Substitutions in a minibinder against a LEA type 2 family protein

The target is a LEA type 2 family protein from Halobacteriaceae, possibly a single domain of it. The binding site combines its arginine-rich N-terminal segment with strands bearing aromatic, aliphatic and charged side chains. The binder has 92 residues and four helices. All structures and binding effects described here are computed predictions, not measurements.

Target sequence: MEWRRRRTVRACGLGALAALTGTAGCLDSPGSPLRVERVWLPKGGDATGQLSVQARIANPSASRASTDVYLYADVGDDTLVRREHVRVPADSTTVVAASFDVAYEEAITEDVGARADIHTG

Starting binder sequence: SLYKRRVLHEVMRRTRQVVEEEVRKAGGDKSPMVLKALKLMAKQAFKKYLKQYNLSSEDRREFRKELNKNLAEVESVDEIQETLKELEELFQ

Predicted structure:
Amino acid sequence: MEWRRRRTVRACGLGALAALTGTAGCLDSPGSPLRVERVWLPKGGDATGQLSVQARIANPSASRASTDVYLYADVGDDTLVRREHVRVPADSTTVVAASFDVAYEEAITEDVGARADIHTG
Amino acid sequence: SLYKRRVLHEVMRRTRQVVEEEVRKAGGDKSPMVLKALKLMAKQAFKKYLKQYNLSSEDRREFRKELNKNLAEVESVDEIQETLKELEELFQ
Repeated sequence: MEWRRRRTVRACGLGALAALTGTAGCLDSPGSPLRVERVWLPKGGDATGQLSVQARIANPSASRASTDVYLYADVGDDTLVRREHVRVPADSTTVVAASFDVAYEEAITEDVGARADIHTG
Repeated sequence: SLYKRRVLHEVMRRTRQVVEEEVRKAGGDKSPMVLKALKLMAKQAFKKYLKQYNLSSEDRREFRKELNKNLAEVESVDEIQETLKELEELFQ
């Protein structure tokens, strides 16, 4: 079965009027104060034996802050991702975790890696 | 075949629904990081849903390759949603 790809004709036909959200995303806060301190793969996965990624998120500021954290698991040639919302009290850290639909024992038969990103704007 | 077309329609619809929800949760974030994550989420959902149907391994690989090619051309969060909607309609 062949897929007929659409062309981007609609973008060309409309000109630039739709492109004006610019850098206004969020008015990207000048940045969440939150930082990813460490990312790891818990041995044995989560409580049900699924592959899990954990990250320690630090808040060095004097105010409680929150953000979305994107947690990635590289399993061989595949990359898996989950988004988790985290709230971190002032001057503290919090661990955020995601589980993926793959058994830990199966995943570790391949090259595995973990990464996390916080979008700061 | 008509069966494969129907499967692709259903799988694409479910994949688009996942991506639409993730776009809502991202709250208007259109950064390259979010776009990359949305592409990965689409690929994950598509792979997951394809497994629920009786298909050969060759067909699953072919369909995943075709999705990857279409997603590689996407350059924005708005475009990913439009692309998935158009692909869904292609198999309708």

Each trial makes one substitution in the baseline, the best design so far, and is compared with it. Substituted positions always belong to the binder.

Trial 1. Asparagine 70 to tryptophan, in helix 3, is predicted to be tolerated. Asn70 rests against target Arg5, and the larger indole also reaches Trp3 and Arg4. The added contact brings no clear gain, so the baseline stands.

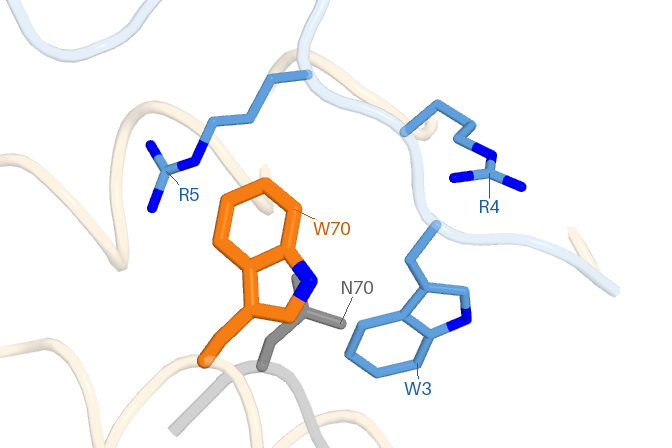
Asparagine 70 to tryptophan beside target Trp3, Arg4 and Arg5, with the old side chain gray, the new one orange and target residues blue. Throughout, dashed lines are the polar contacts of just the one model drawn; the text counts only contacts that most of the models share.

Trial 2. Glutamine 44 to arginine, in helix 2, is predicted to be severely damaging. Gln44 lies against target Leu80 and hydrogen-bonds to the Val81 backbone, whereas the variant cannot be placed reliably on the target. Repulsion from nearby target Arg82 is a possible cause. Gln44 stays.

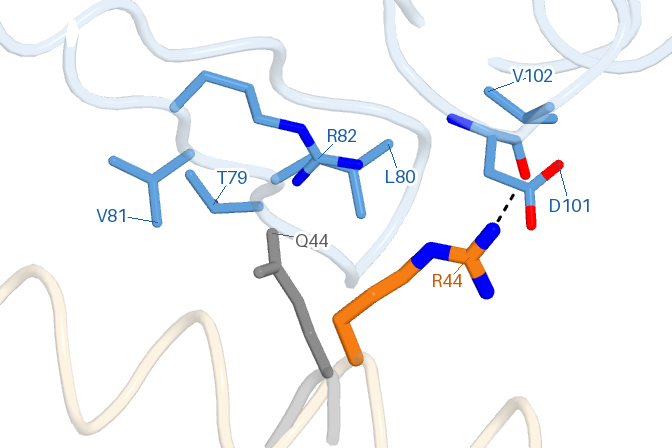
Glutamine 44 to arginine, with target Leu80, Val81, Arg82 and Asp101.

Trial 3. With valine 34 to asparagine, in helix 2, predicted affinity decreases. Val34 only grazes target Tyr70; asparagine contacts Tyr70 and His119 and makes a backbone hydrogen bond with the former. However, binder Asp29 loses its hydrogen bond to His119, and binder Lys25 leaves target Arg83. These losses may outweigh the gains, and the substitution is dropped.

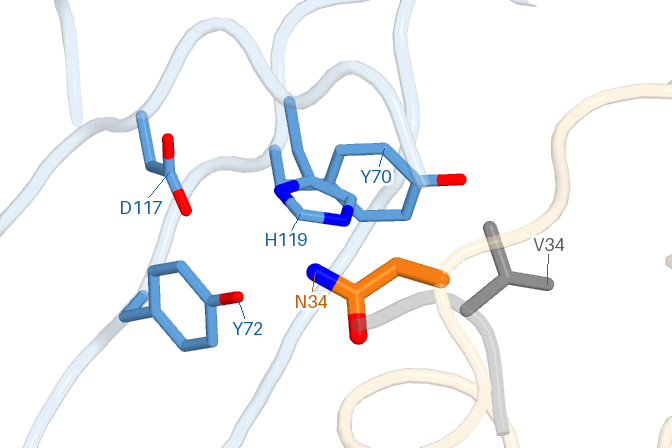
Valine 34 to asparagine, with target Tyr70 and His119.

Trial 4. Lysine 25 to tyrosine, in helix 1, underperforms in silico and is discarded. Lys25 sits against the like-charged target Arg83, while tyrosine keeps that contact and adds a hydrogen bond. The exchange looks favorable, so the contacts do not explain the result.

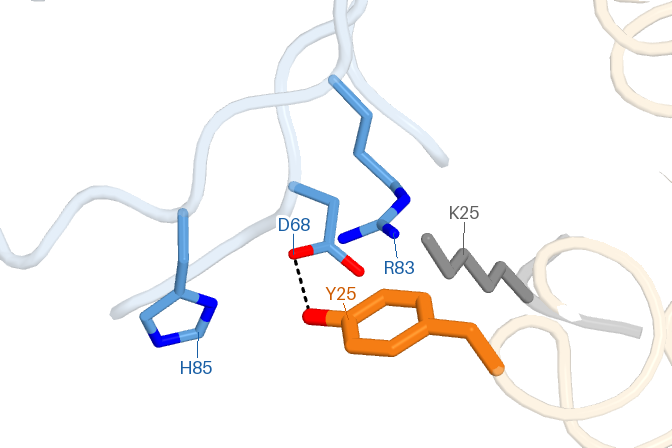
Lysine 25 to tyrosine, with target Asp68, Arg83 and His85.

Trial 5. Arginine 5 to isoleucine, in helix 1, is predicted to be harmless. Binder Arg5 touches target Met1, whereas isoleucine has no lasting target contact. Binder Glu62 gains a hydrogen bond to the Met1 backbone, which may compensate. The baseline is unchanged.

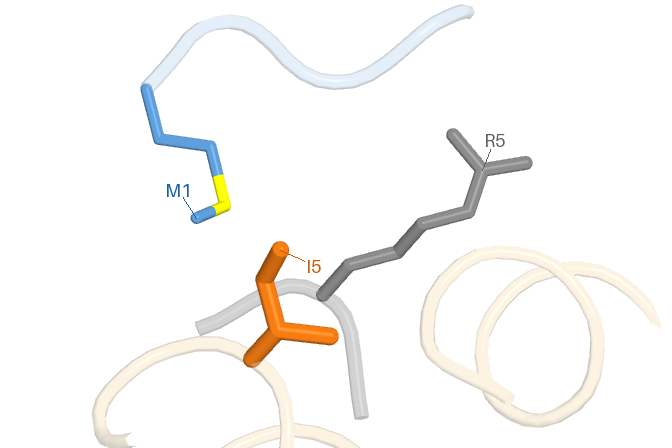
Arginine 5 to isoleucine, with target Met1.

Trial 6. Glutamate 79 to arginine, in helix 4, leaves predicted affinity about level and is not adopted. A salt bridge to target Arg6 gives way to a like-charge approach to target Arg5. Binder Asn70, Glu86 and Leu87 form new interactions with that Arg5, suggesting that the N-terminal segment can settle in more than one way.

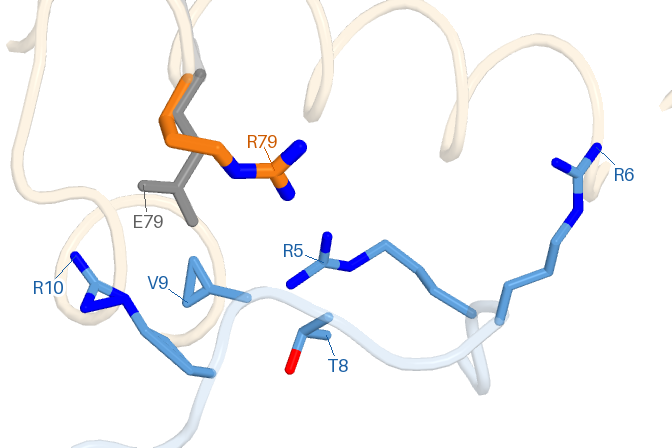
Glutamate 79 to arginine, with target Arg5, Arg6 and Arg10.

Trial 7. Valine 34 to phenylalanine is predicted to be advantageous. Where valine scarcely reaches target Tyr70, the ring lies against both Tyr70 and Arg83, and binder Ala37 gains contact with target Val81. An aromatic face suits an arginine neighbor and may offset the loss of the Arg83 contacts made by binder Glu22 and Lys25. Phe34 enters the baseline.

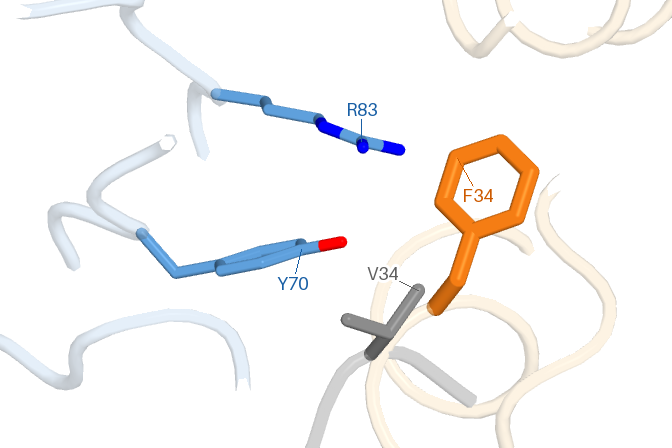
Valine 34 to phenylalanine, with target Tyr70 and Arg83.

Trial 8. Methionine 41 to arginine, in helix 2, outperforms in silico and is carried forward. Met41 contacts target Val81; arginine instead lies along Arg82, despite their shared charge. Elsewhere, binder Lys51 gains a salt bridge to target Glu106, and Phe34 leaves target Tyr70. The benefit may come from this wider adjustment, since the local charges do not explain it.

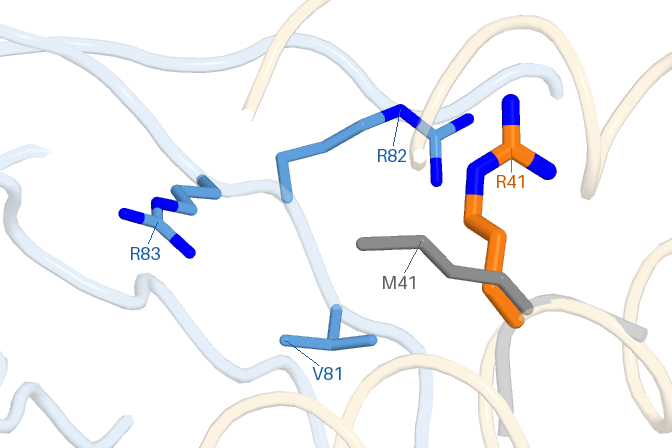
Methionine 41 to arginine, with target Val81, Arg82 and Arg83.

Trial 9. The variant with leucine 40 to valine, in helix 2, is predicted to bind much worse. Leu40 spans target Tyr72, Thr79 and Val81, while the shorter valine touches Thr79, Leu80 and Val81 but misses Tyr72. Salt bridges from binder Lys51 to Glu106 and binder Glu86 to Arg6 also disappear. Leucine's reach probably helps seat the helix, and it is retained.

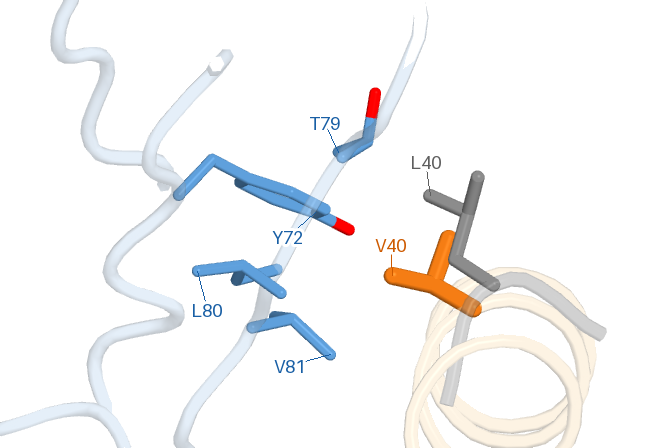
Leucine 40 to valine, with target Tyr72, Thr79, Leu80 and Val81.

Trial 10. Lysine 47 to aspartate, in helix 2, is predicted to be very harmful and is rejected. Lys47 forms a salt bridge with target Asp78, and the variant has no dependable binding arrangement. The charge reversal probably turns that attraction into repulsion.

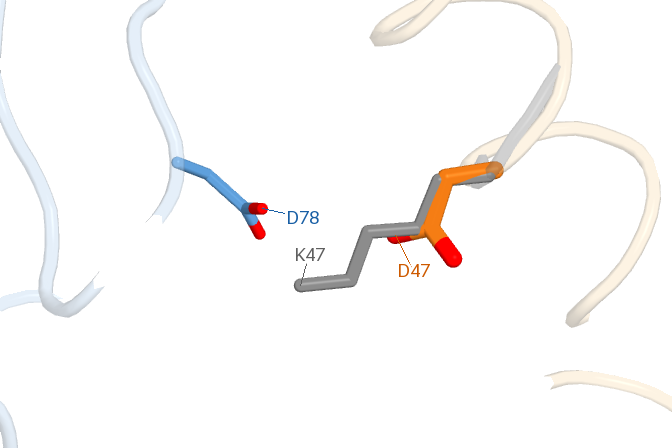
Lysine 47 to aspartate, laid onto the earlier design's pose, with target Asp78.

Trial 11. Lysine 51 to arginine, in helix 2, is predicted to be neutral. Both side chains form a salt bridge with target Glu106, so either positive group appears to serve. The baseline keeps lysine.

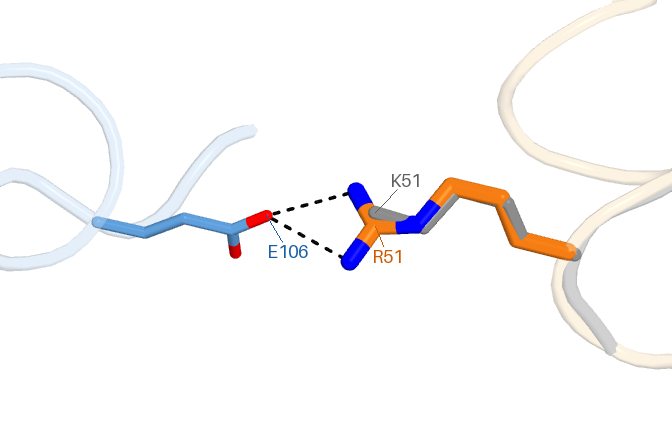
Lysine 51 to arginine, with target Glu106.

Trial 12. Predicted affinity changes little with glutamate 86 to tyrosine, in helix 4. Glu86 pairs with target Arg6, whereas tyrosine leans on target Arg5. The salt bridge seems replaceable, but the exchange offers no advantage and is not kept.

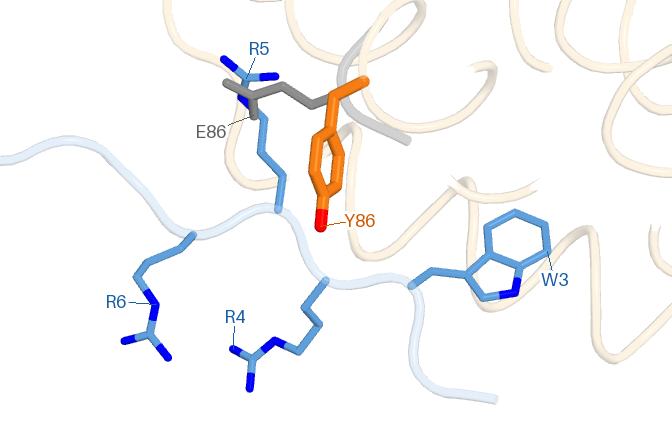
Glutamate 86 to tyrosine, with target Arg5 and Arg6.

Trial 13. With phenylalanine 34 to arginine, predicted affinity decreases sharply. Phe34 rests on target Arg83, and the variant's position on the target becomes uncertain. Replacing a neutral ring with a positive charge beside Arg83 plausibly disrupts this patch. Phe34 remains.

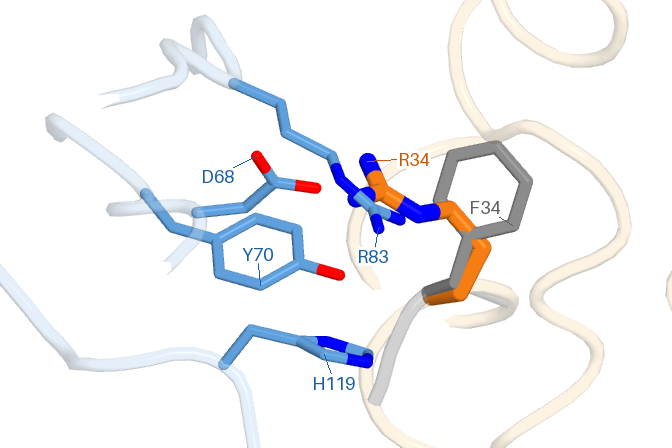
Phenylalanine 34 to arginine, laid onto the earlier design's pose, with target Tyr70, Arg83 and His119.

Trial 14. Glutamine 44 to glutamate is predicted to be helpful and joins the baseline. Glutamate preserves the contact with target Leu80 and adds a salt bridge to Arg82. This apparently outweighs its proximity to target Asp101 and the loss of binder Glu86's bridge to Arg6. Together with trial 2, it suggests that position 44 favors negative charge.

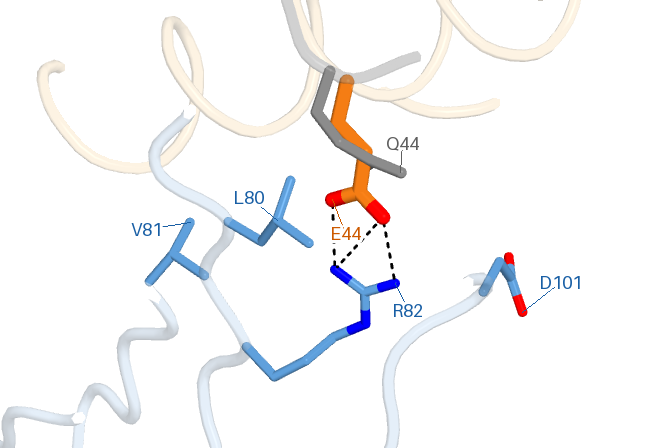
Glutamine 44 to glutamate, with target Leu80, Arg82 and Asp101.

Trial 15. Leucine 67 to phenylalanine, in helix 3, performs comparably in silico. Both residues contact target Trp3, and binder Leu90 also meets it in the variant. Extra bulk seems to be accommodated without benefit, so the baseline holds.

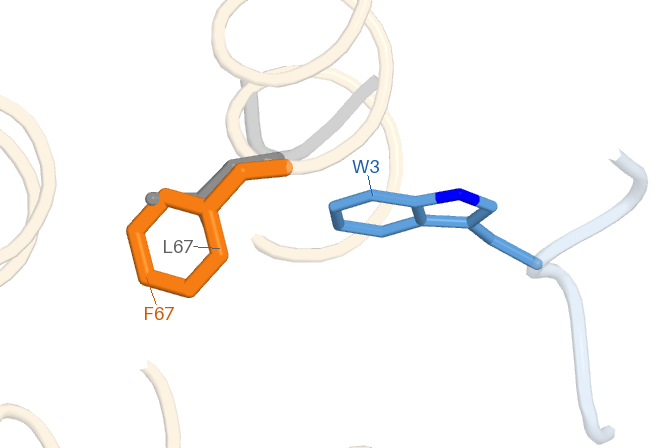
Leucine 67 to phenylalanine, with target Trp3.

Trial 16. Leucine 87 to valine, in helix 4, is predicted to be damaging and is set aside. Leu87 touches target Trp3, but valine makes no persistent target contact. Binder Met12 also loses Trp3, and binder Asp29 loses its hydrogen bond to target His119. The shorter side chain probably loosens the pocket around the indole.

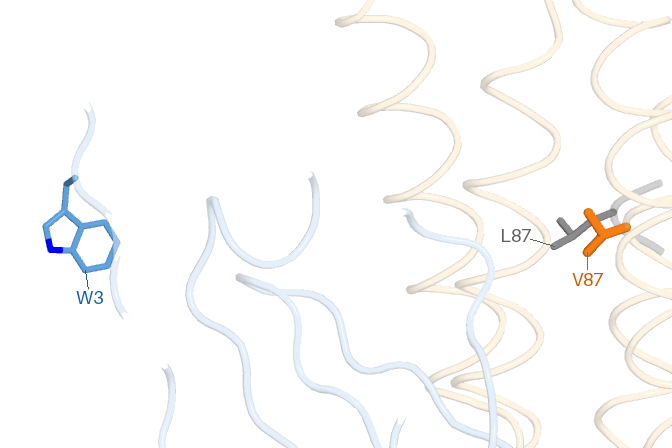
Leucine 87 to valine, with target Trp3.

Trial 17. Glutamate 66 to aspartate, in helix 3, is predicted to be tolerated. The shorter acid still touches target Trp3, which may be why little changes. Glu66 stays in the baseline.

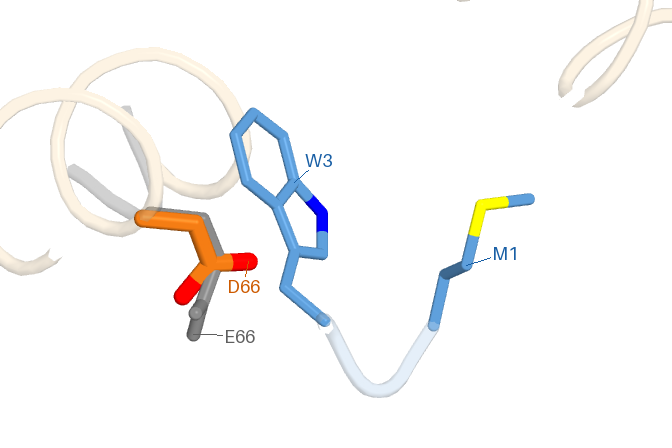
Glutamate 66 to aspartate, with target Met1 and Trp3.

Trial 18. The variant with leucine 67 to valine is predicted to bind about as well as the baseline and is not adopted. Valine keeps the contact with target Trp3, while binder Leu90 gains one and binder Phe46 loses its own. As in trial 15, the pocket appears to adapt to different nonpolar side chains here.

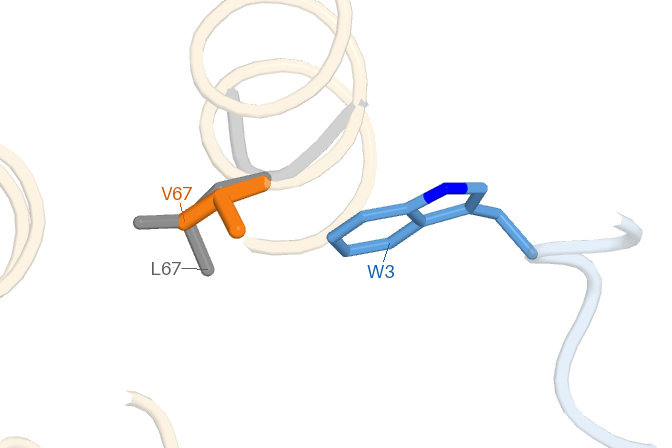
Leucine 67 to valine, with target Trp3.

The best design is the baseline from trial 14, combining valine 34 to phenylalanine, methionine 41 to arginine and glutamine 44 to glutamate. It is predicted to bind far better than the starting design, and its interface is modelled with confidence.

Final binder sequence: SLYKRRVLHEVMRRTRQVVEEEVRKAGGDKSPMFLKALKLRAKEAFKKYLKQYNLSSEDRREFRKELNKNLAEVESVDEIQETLKELEELFQ

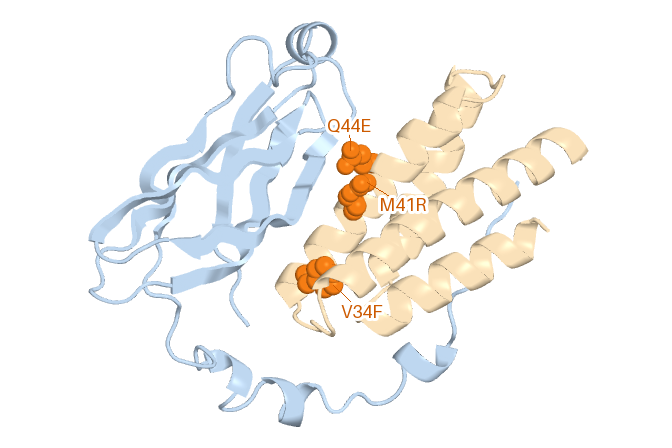
The whole final complex, with the target pale blue, the binder pale orange and side chains that differ from the start as orange spheres.

Against this target, the predictions favor a helix 2 that matches the strands in both shape and charge. Binder Met33 and Ala37 cover target Tyr70, although neither is varied here. Position 40 favors leucine's reach to target Tyr72, and position 34 an aromatic ring against target Arg83. The favored charges are glutamate at 44 for target Arg82, lysine at 47 for Asp78, and lysine or arginine at 51 for Glu106. Arginine is preferred to methionine at 41, for less clear reasons.

The predictions also favor a largely nonpolar pocket around target Trp3, lined by binder Leu8, Met12, Phe46, Phe63, Leu67, Leu87 and Phe91. Position 87 favors leucine's length, whereas 67 accepts smaller or larger hydrophobic residues. Individual salt bridges to target Arg6 appear dispensable. The substitutions to avoid, on these predictions, are arginine at 34 or 44, aspartate at 47, valine at 40 or 87, asparagine at 34 and tyrosine at 25.